Designing a minibinder for V-ATPase subunit E

A methionine in a loop stands out at this mostly helical site on V-ATPase subunit E from Bacillota. The structures and binding effects described here all come from computation, and none is an experimental measurement.

Target: MSGLDEIIDKIIKDAISNANSTSEEASAKASEIIEVAKNDARIFVEKNMHESYIEREDIIKRKISAGNLETRKMILQTKQELLSEAFQDAVKEIKSNPSDYKNLIAQMIKQTEEGDIVVISKEDKDIISVAFVKEILSANKIKASVLDTYGQFSGGIIIKGKHADKNMSLEVILNEIRDEREPEIAEILFG

Starting binder: GMSRYERYVEYFKNVILARILRALIKMIAAADDDDDDDDDDEKKRRLRKRLRETEEKAEELARS

Structure prediction before any mutation:
């Protein structure tokens, strides 16, 4: 082997070794870049999933709170409506049988004293006639008169006396029931 | 002493109150949902007790 051949072989082997080392370094750097990118993507996805979960929980919590507040408002409105409807239904039921209603009115008329003036409700003009009131007064031997002008109330009668009135209108009676009994009823219903 | 007028007014109030209580019991029964059965049953029981007391009072006041 000549000394020139040994020099050429060394140059070629050194060139191959450098090429292999460069290729290995490039592959290692590429792998590192890919691995960093994979890790960054994983962290990004995990962060976004965590933030999305927190947002969803917060949205759900706010919707539940808004729903609870709306439910409380509806409950308060329903409580007032329930009581008002029950009072209206009671009035409607009292008037629903004209014979029964006339009997109640007849009992009210019996509370009339001599010289009083009986006032009939405008809303009862088709049920309670002046003639009916006069008939009851006469049957009970009560010398009283009936006002020919109807009163502005929803039912019952008002008896006007010389010194004081006997107000048996439904408005007055219902207000008295409300003042005396509504707290008790509300406690039972809504307590 | 209660006067005749005061006695009749008290009678009339109990008659109306009984009808109010019946209306409330009916409304609770009509709104019967499976979620509130025990609570609604207790409300109805208390209202029915009050209704009986009111009807008894009205009958007492009506006796001559």
């Amino acid at each position: 082997m000549s000394g020139l051949d040994e020099i050429i072989d060394k140059i070629i082997k050194d060139a191959i070794s450098n090429a292999n080392s460069t290729s290995e370094e490039a592959s290692a750097k590429a792998s590192e870049i890919i691995e960093v990118a994979k890790n960054d993507a994983r962290i990004f996805v995990e962060k976004n999933m965590h933030e999305s979960y927190i947002e969803r929980e917060d949205i759900i919590k706010r919707k539940i709170s808004a729903g609870n507040l709306e439910t409380r408002k509806m409950i308060l409105q329903t409580k007032q409506e329930l009581l008002s409807e029950a009072f209206q239904d009671a009035v409607k039921e009292i008037k629903s049988n004209p014979s029964d209603y006339k009997n109640l009115i007849a009992q009210m008329i019996k509370q009339t004293e001599e010289g009083d003036i009986v006032v009939i409700s405008k809303e009862d003009k088709d049920i309670i006639s002046v003639a009916f009131v006069k008939e009851i007064l006469s049957a009970n031997k009560i010398k009283a008169s009936v006002l020919d002008t109807y009163g502005q109330f929803s039912g019952g009668i008002i008896i006007k006396g010389k010194h004081a009135d006997k107000n048996m209108s439904l408005e007055v009676i219902l207000n008295e029931i409300r003042d005396e009994r509504e707290p008790e009823i509300a406690e039972i219903l809504f307590g | 002493g209660m006067s005749r007028y005061e006695r009749y007014v008290e009678y009339f109030k109990n008659v109306i109150l009984a009808r109010i209580l019946r209306a409330l019991i009916k409304m609770i029964a009509a709104a019967d949902d499976d979620d509130d059965d025990d609570d609604d049953d207790e409300k109805k029981r208390r209202l029915r007790k009050r209704l009986r007391e009111t009807e008894e009072k009205a009958e007492e006041l009506a006796r001559s």

The binder has 64 residues and meets the target with two helices. Every mutation is in the binder, and residues numbered 82 or higher belong to the target. Each trial starts from the best design so far and is compared with it.

1. Only mutations that improve binding are kept. Do R4H and R46K together qualify? Result: They don't; predicted binding is flat. In the first helix, H4 loses arginine's hydrogen bond to the target's K110 backbone and only grazes Q111. In the second, K46 still rests against I188 but loses the salt bridge to E187. Neither polar link appears essential.

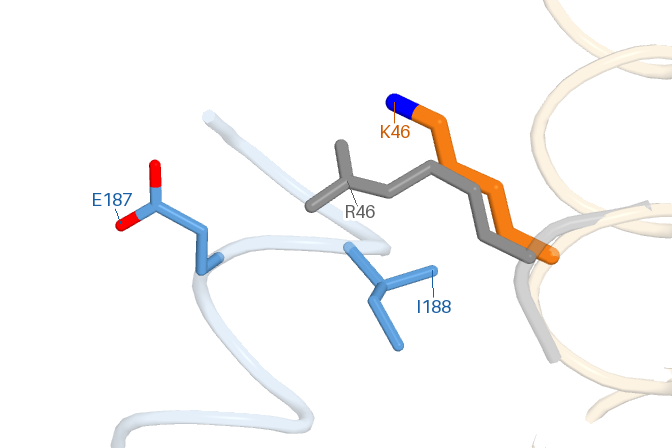
R46K near the target's E187 and I188, with the old side chain in gray, the new one in orange and target residues in blue. Only one of the repeated predictions is pictured each time, with dashes for its possible hydrogen bonds; some don't hold up in repeat predictions, and the text doesn't count them.

2. Is binding preserved in the M27K variant? Result: Yes, essentially preserved in the model. M27, in the first helix, lies against the target's L82, E85 and A86. Lysine keeps the E85 contact and forms salt bridges with E85 and D89, but leaves L82 and A86. The charge pairs may just offset what methionine provides. M27 stays.

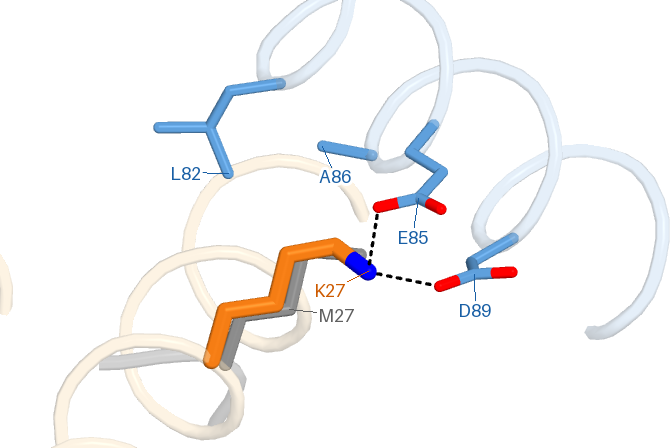
M27K with the target's L82, E85, A86 and D89.

3. In what direction, if any, does L24R move binding? Result: Steeply downward, by prediction. L24, in the first helix, nestles among the target's L82, A86 and L189. Arginine instead meets I188 and hydrogen-bonds to its backbone. New salt bridges form elsewhere, but binder Y8 loses its hold on L104, M108 and M168. A charge probably suits this nonpolar patch poorly, and L24 stays.

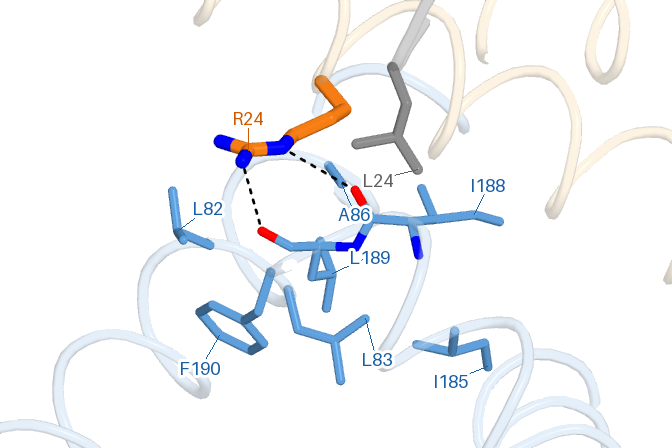
L24R among target residues including L82, A86, I188 and L189.

4. Does R50A give the target a stronger partner? Result: Yes, a stronger predicted partner. R50, in the second helix, forms a salt bridge with the target's E184 but also sits near the positive R181. Alanine makes no lasting target contact, and binder R19 loses its close fit against E93. Relief from repulsion by R181 plausibly outweighs the lost bridge. R50A is carried forward.

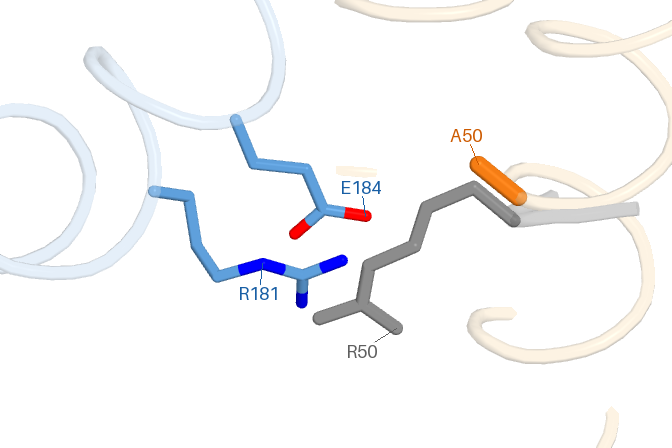
R50A with the target's R181 and E184.

5. Is the binder worse after Y8H? Result: No, it is expected to bind about the same. Y8, in the first helix, lies against the target's Q107 and Q111. The smaller histidine ring loses Q107 but stays beside Q111 and hydrogen-bonds to it, while binder M27 slips off L82. The exchange seems even, and Y8 stays.

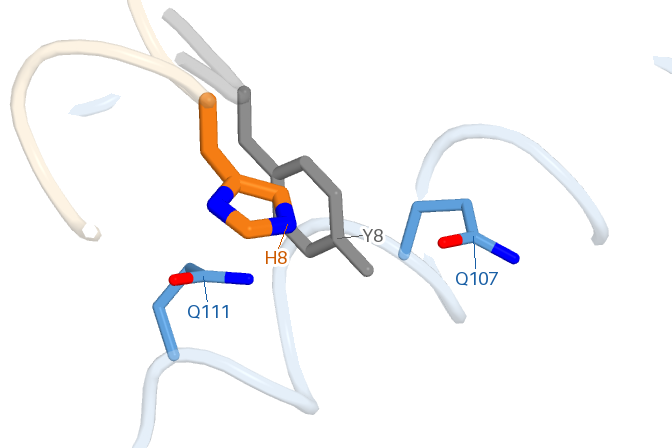
Y8H with the target's Q107 and Q111.

6. Is L47Y preferred over the best design so far? Result: No, the variant is predicted to bind far worse. L47, in the second helix, rests against the target's I188. Tyrosine keeps that contact, reaches L189 and hydrogen-bonds to its backbone. However, binder R19, A23 and M27 lose contact with A90, A86 and L82, respectively. The bulky ring may lever the first helix out of its seat. L47 stays.

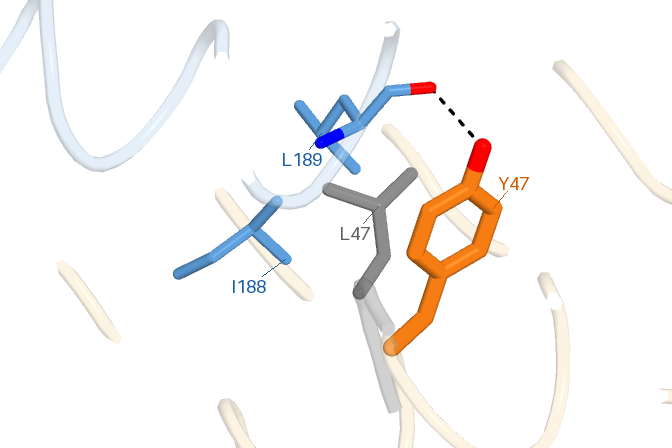
L47Y with the target's I188 and L189.

7. Do F12L and R19E together qualify as an improvement? Result: They do; predicted binding goes up. Both sit in the first helix. F12 touches the target's L104, Q107, M108 and M168, whereas leucine keeps only M108. E19 retains the contact with A90, loses I94, and turns a salt bridge with E93 into a meeting of like charges. These contacts don't explain the gain, and neither mutation can be credited alone. Both are carried forward.

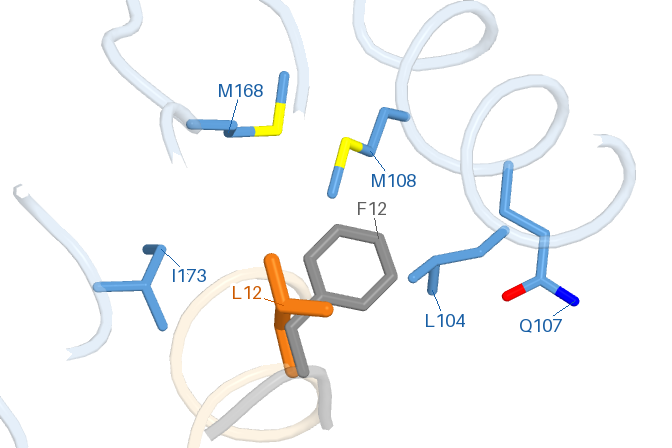
F12L with the target's L104, Q107, M108, M168 and I173.

8. Is binding preserved when M27K is made in this updated design? Result: Yes, computed binding is essentially unchanged. This time lysine keeps methionine's contacts with the target's L82, E85 and A86 while adding salt bridges to E85 and D89. The bridges still bring no clear gain, perhaps because water competes for these charges. M27 stays.

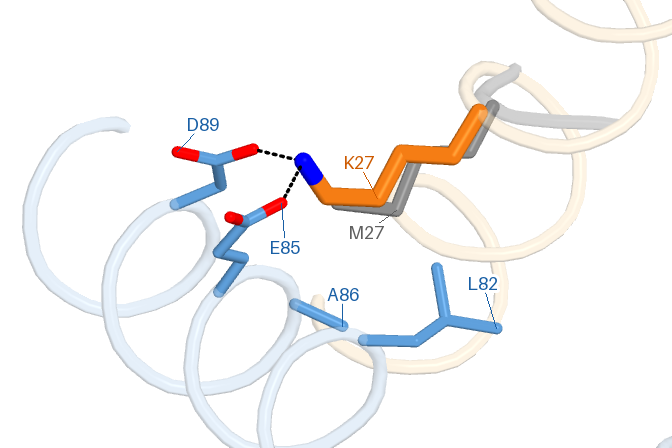
M27K beside the target's L82, E85, A86 and D89.

9. Which way, if any, do I20L and I28F move binding? Result: Sharply downward in the model. I20, in the first helix, fits against the target's F87, A90 and I177, while I28 just brushes L189. With both mutations the binder shifts, putting L20 against L170 and I173 and F28 faintly against Q111. Binder K43 also leaves L189. Altered branching at 20 or added bulk at 28 could be responsible, and neither is kept.

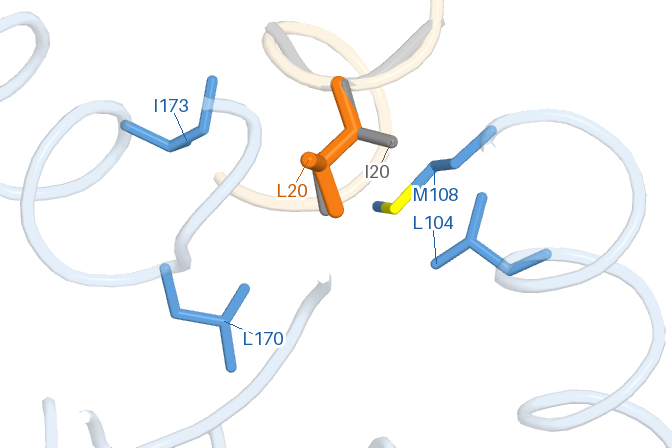
I20L with the target's L104, M108, L170 and I173, the old binder laid onto the new pose.

10. Does K57R give the target a stronger partner? Result: No, a partner predicted to be equivalent. Neither lysine nor arginine makes steady contact with the target from this position in the second helix. Keeping the same charge away from the interface would be expected to matter little. K57 stays.

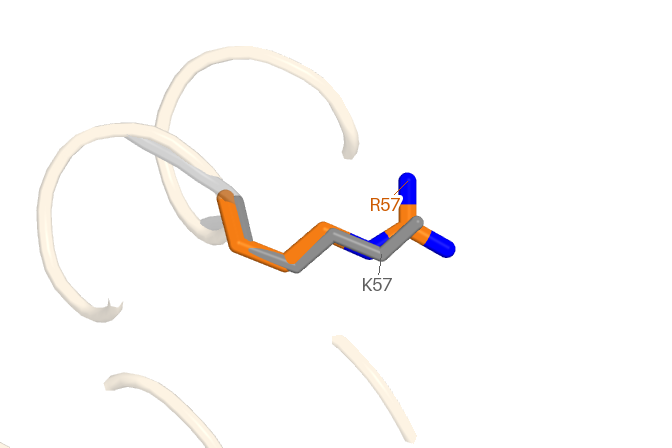
K57R, with no target residue close enough to be drawn.

11. Is the binder worse after Y5F and L12N? Result: Yes, its modelled binding is worse. Near the start of the first helix, Y5 hydrogen-bonds to the target's N167 backbone and touches Q111, K166 and the loop methionine, M168. Phenylalanine, lacking the hydroxyl, loses the bond and M168. Polar N12 only skims the patch where leucine meets M108, and binder Y8 loses Q107, M108 and M168. Either mutation might loosen this end of the helix, and neither is kept.

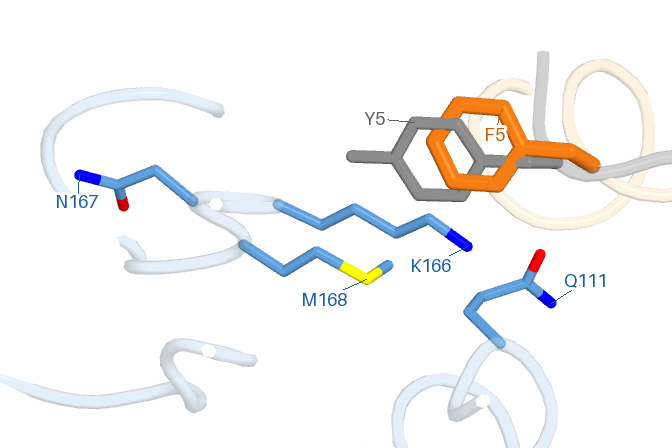
Y5F with the target's Q111, K166, N167 and M168.

12. Is Y11L preferred for engaging the target? Result: No, neither version is predicted to bind better. Y11, in the first helix, only brushes the target's Q107, and leucine makes no lasting contact. The ring seems to contribute little. Y11 stays.

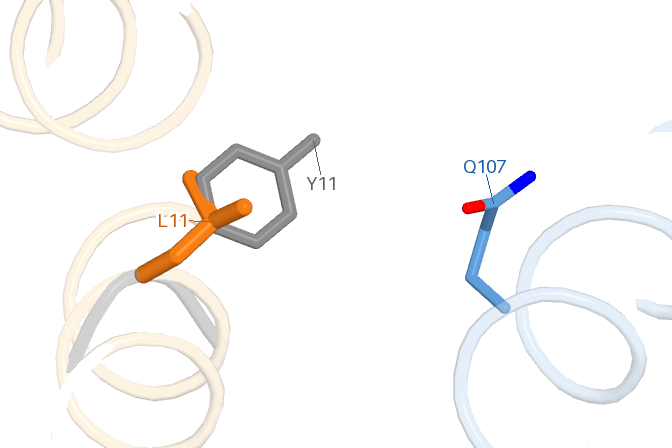
Y11L with the target's Q107.

13. Does L24D qualify as an improvement? Result: It doesn't; predicted binding falls a long way. Leucine sits against the target's A86 and L189, but with aspartate the binder shifts and D24 lands beside Q107. Binder Y5 loses Q111, and E19 loses A90. Both charges have now fared badly at 24, suggesting that this patch needs a nonpolar side chain. L24 stays.

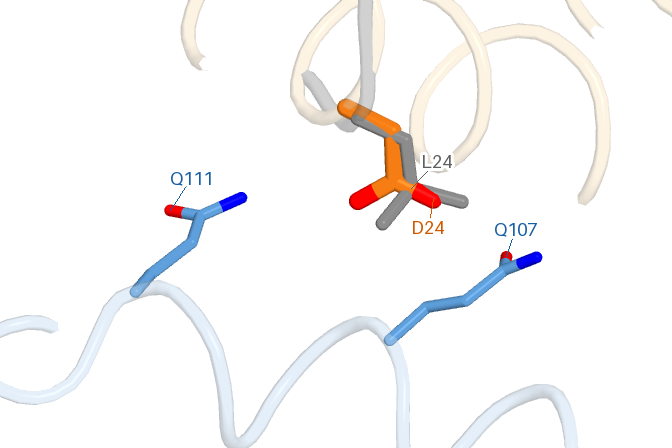
L24D with the target's Q107 and Q111, the old binder laid onto the new pose.

14. Is binding preserved with Y11H? Result: Yes, essentially preserved, by prediction. Histidine gives up tyrosine's faint touch on the target's Q107 and finds no steady replacement. As with leucine, the indifference fits a position at the margin of the interface. Y11 stays.

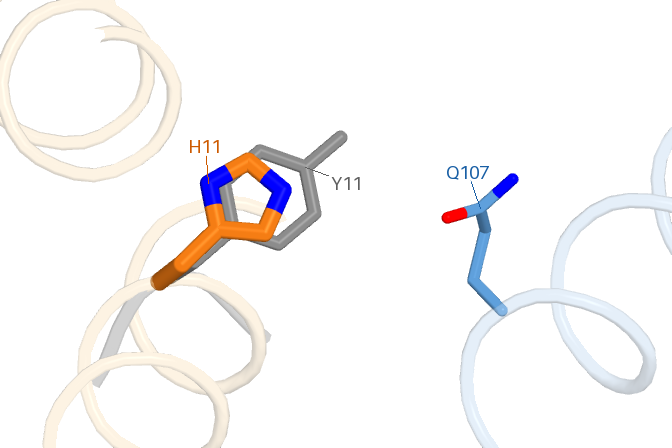
Y11H with the target's Q107.

15. In what direction, if any, do Y8F and A23Q move binding? Result: In neither; computed binding stays put. The binder nevertheless adopts a different pose. Position 8 leaves the target's Q107, M108, Q111 and M168 for the nonpolar L83, A86, I185, I188 and L189, while position 23 moves from A86 to I173. The tie therefore says little about whether the original pose tolerates either mutation. Neither is kept.

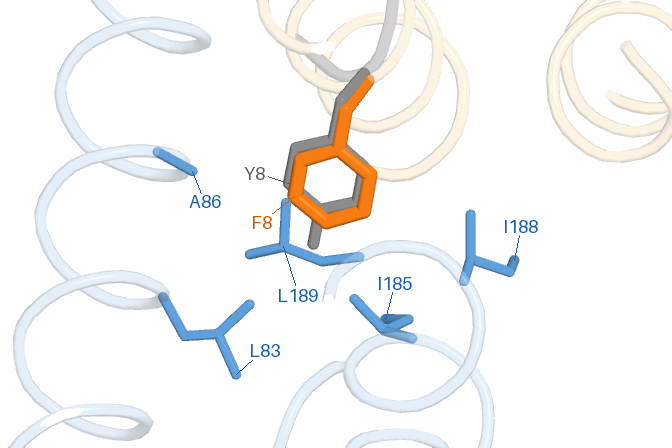
Y8F with the target's L83, A86, I185, I188 and L189, the old binder laid onto the new pose.

16. Do M27K and K44I give the target a stronger partner? Result: No, an equivalent one in the model. K27 again forms salt bridges with the target's E85 and D89, keeping A86 but losing L82. Position 44, in the second helix, has no steady target contact with either side chain. The tie agrees with the earlier M27K trials, and neither mutation is kept.

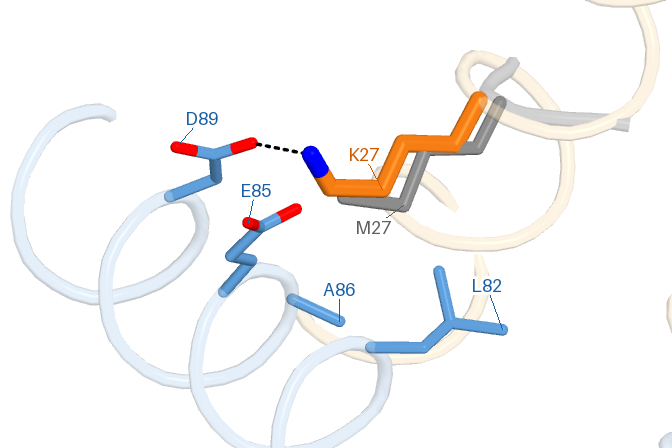
M27K near the target's L82, E85, A86 and D89.

17. Is the binder worse after K13R and L17H? Result: Yes, it is predicted to bind worse. In the first helix, K13 forms salt bridges with the target's E176 and E180, and L17 lies against I177 and R181. In the variant the binder shifts, taking R13 to E93 and I94 and H17 to L104. Arginine keeps the charge, so the more polar histidine may be the cause, but the trial cannot separate them. Neither is kept.

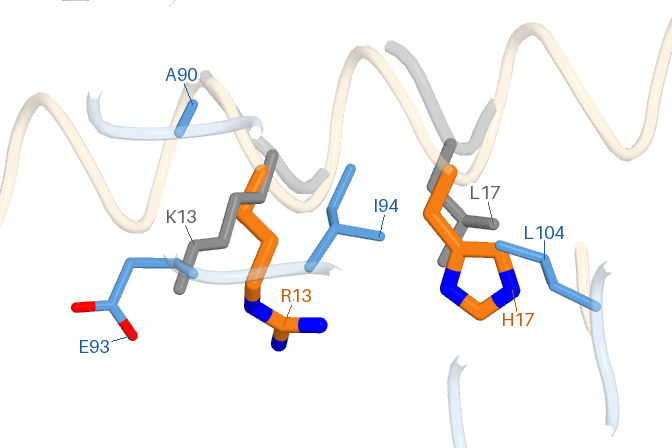
K13R and L17H with the target's A90, E93, I94 and L104, the old binder laid onto the new pose.

18. Is a variant with Y5I and K13E preferred? Result: No, the best design so far is expected to bind better. I5 keeps the target's Q111 and K166 but loses M168 and the hydrogen bond to N167. E13 still touches I177, yet now faces E176 and E180 with a matching negative charge in place of salt bridges. Both changes plausibly cost something, though their shares are unknown. Neither is kept.

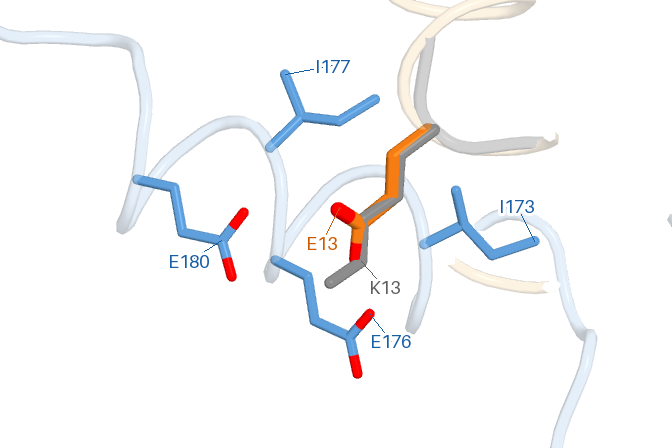
K13E with the target's I173, E176, I177 and E180.

The best design overall carries F12L, R19E and R50A. It is predicted to bind better than the starting binder, and its interface is modelled with confidence.

Final binder: GMSRYERYVEYLKNVILAEILRALIKMIAAADDDDDDDDDDEKKRRLRKALRETEEKAEELARS

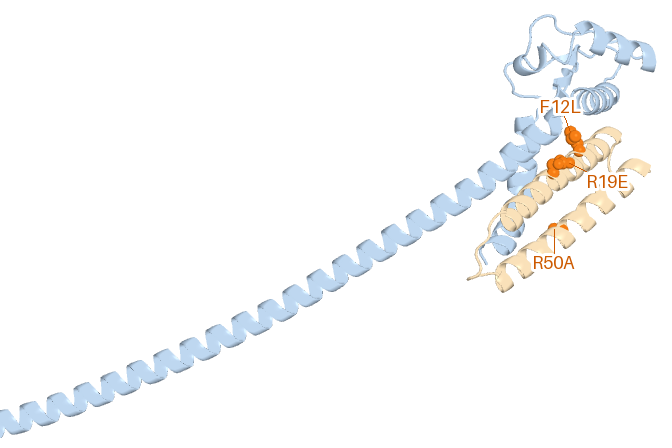
The whole final complex, with the target in pale blue, the binder in pale orange and the side chains that differ from the start as orange spheres.

What does this target want? The predictions favor a nonpolar stripe along the binder's first helix. I16 and I20 cover the region of the target's F87, A90, I94, I173 and I177, flanked by L12 against M108 and L17 against I177. A23 and L24 meet A86, with L24 also reaching L189. In the second helix, leucine at 47 suits I188, and alanine at 50 is favored over arginine beside R181.

Among polar contacts, the predictions lean toward tyrosine at 5 for the N167 backbone and lysine at 13 for E176 and E180. That evidence comes only from paired mutations, as does the support for L12, L17, E19 and I20. Position 8 accepts tyrosine or histidine, 27 accepts methionine or lysine, and 11 and 57 tolerate the changes tried.

The predictions argue most strongly against a charge at 24, a bulky tyrosine at 47, and I20L combined with I28F. They favor keeping the nonpolar stripe seated over adding a salt bridge or hydrogen bond for its own sake.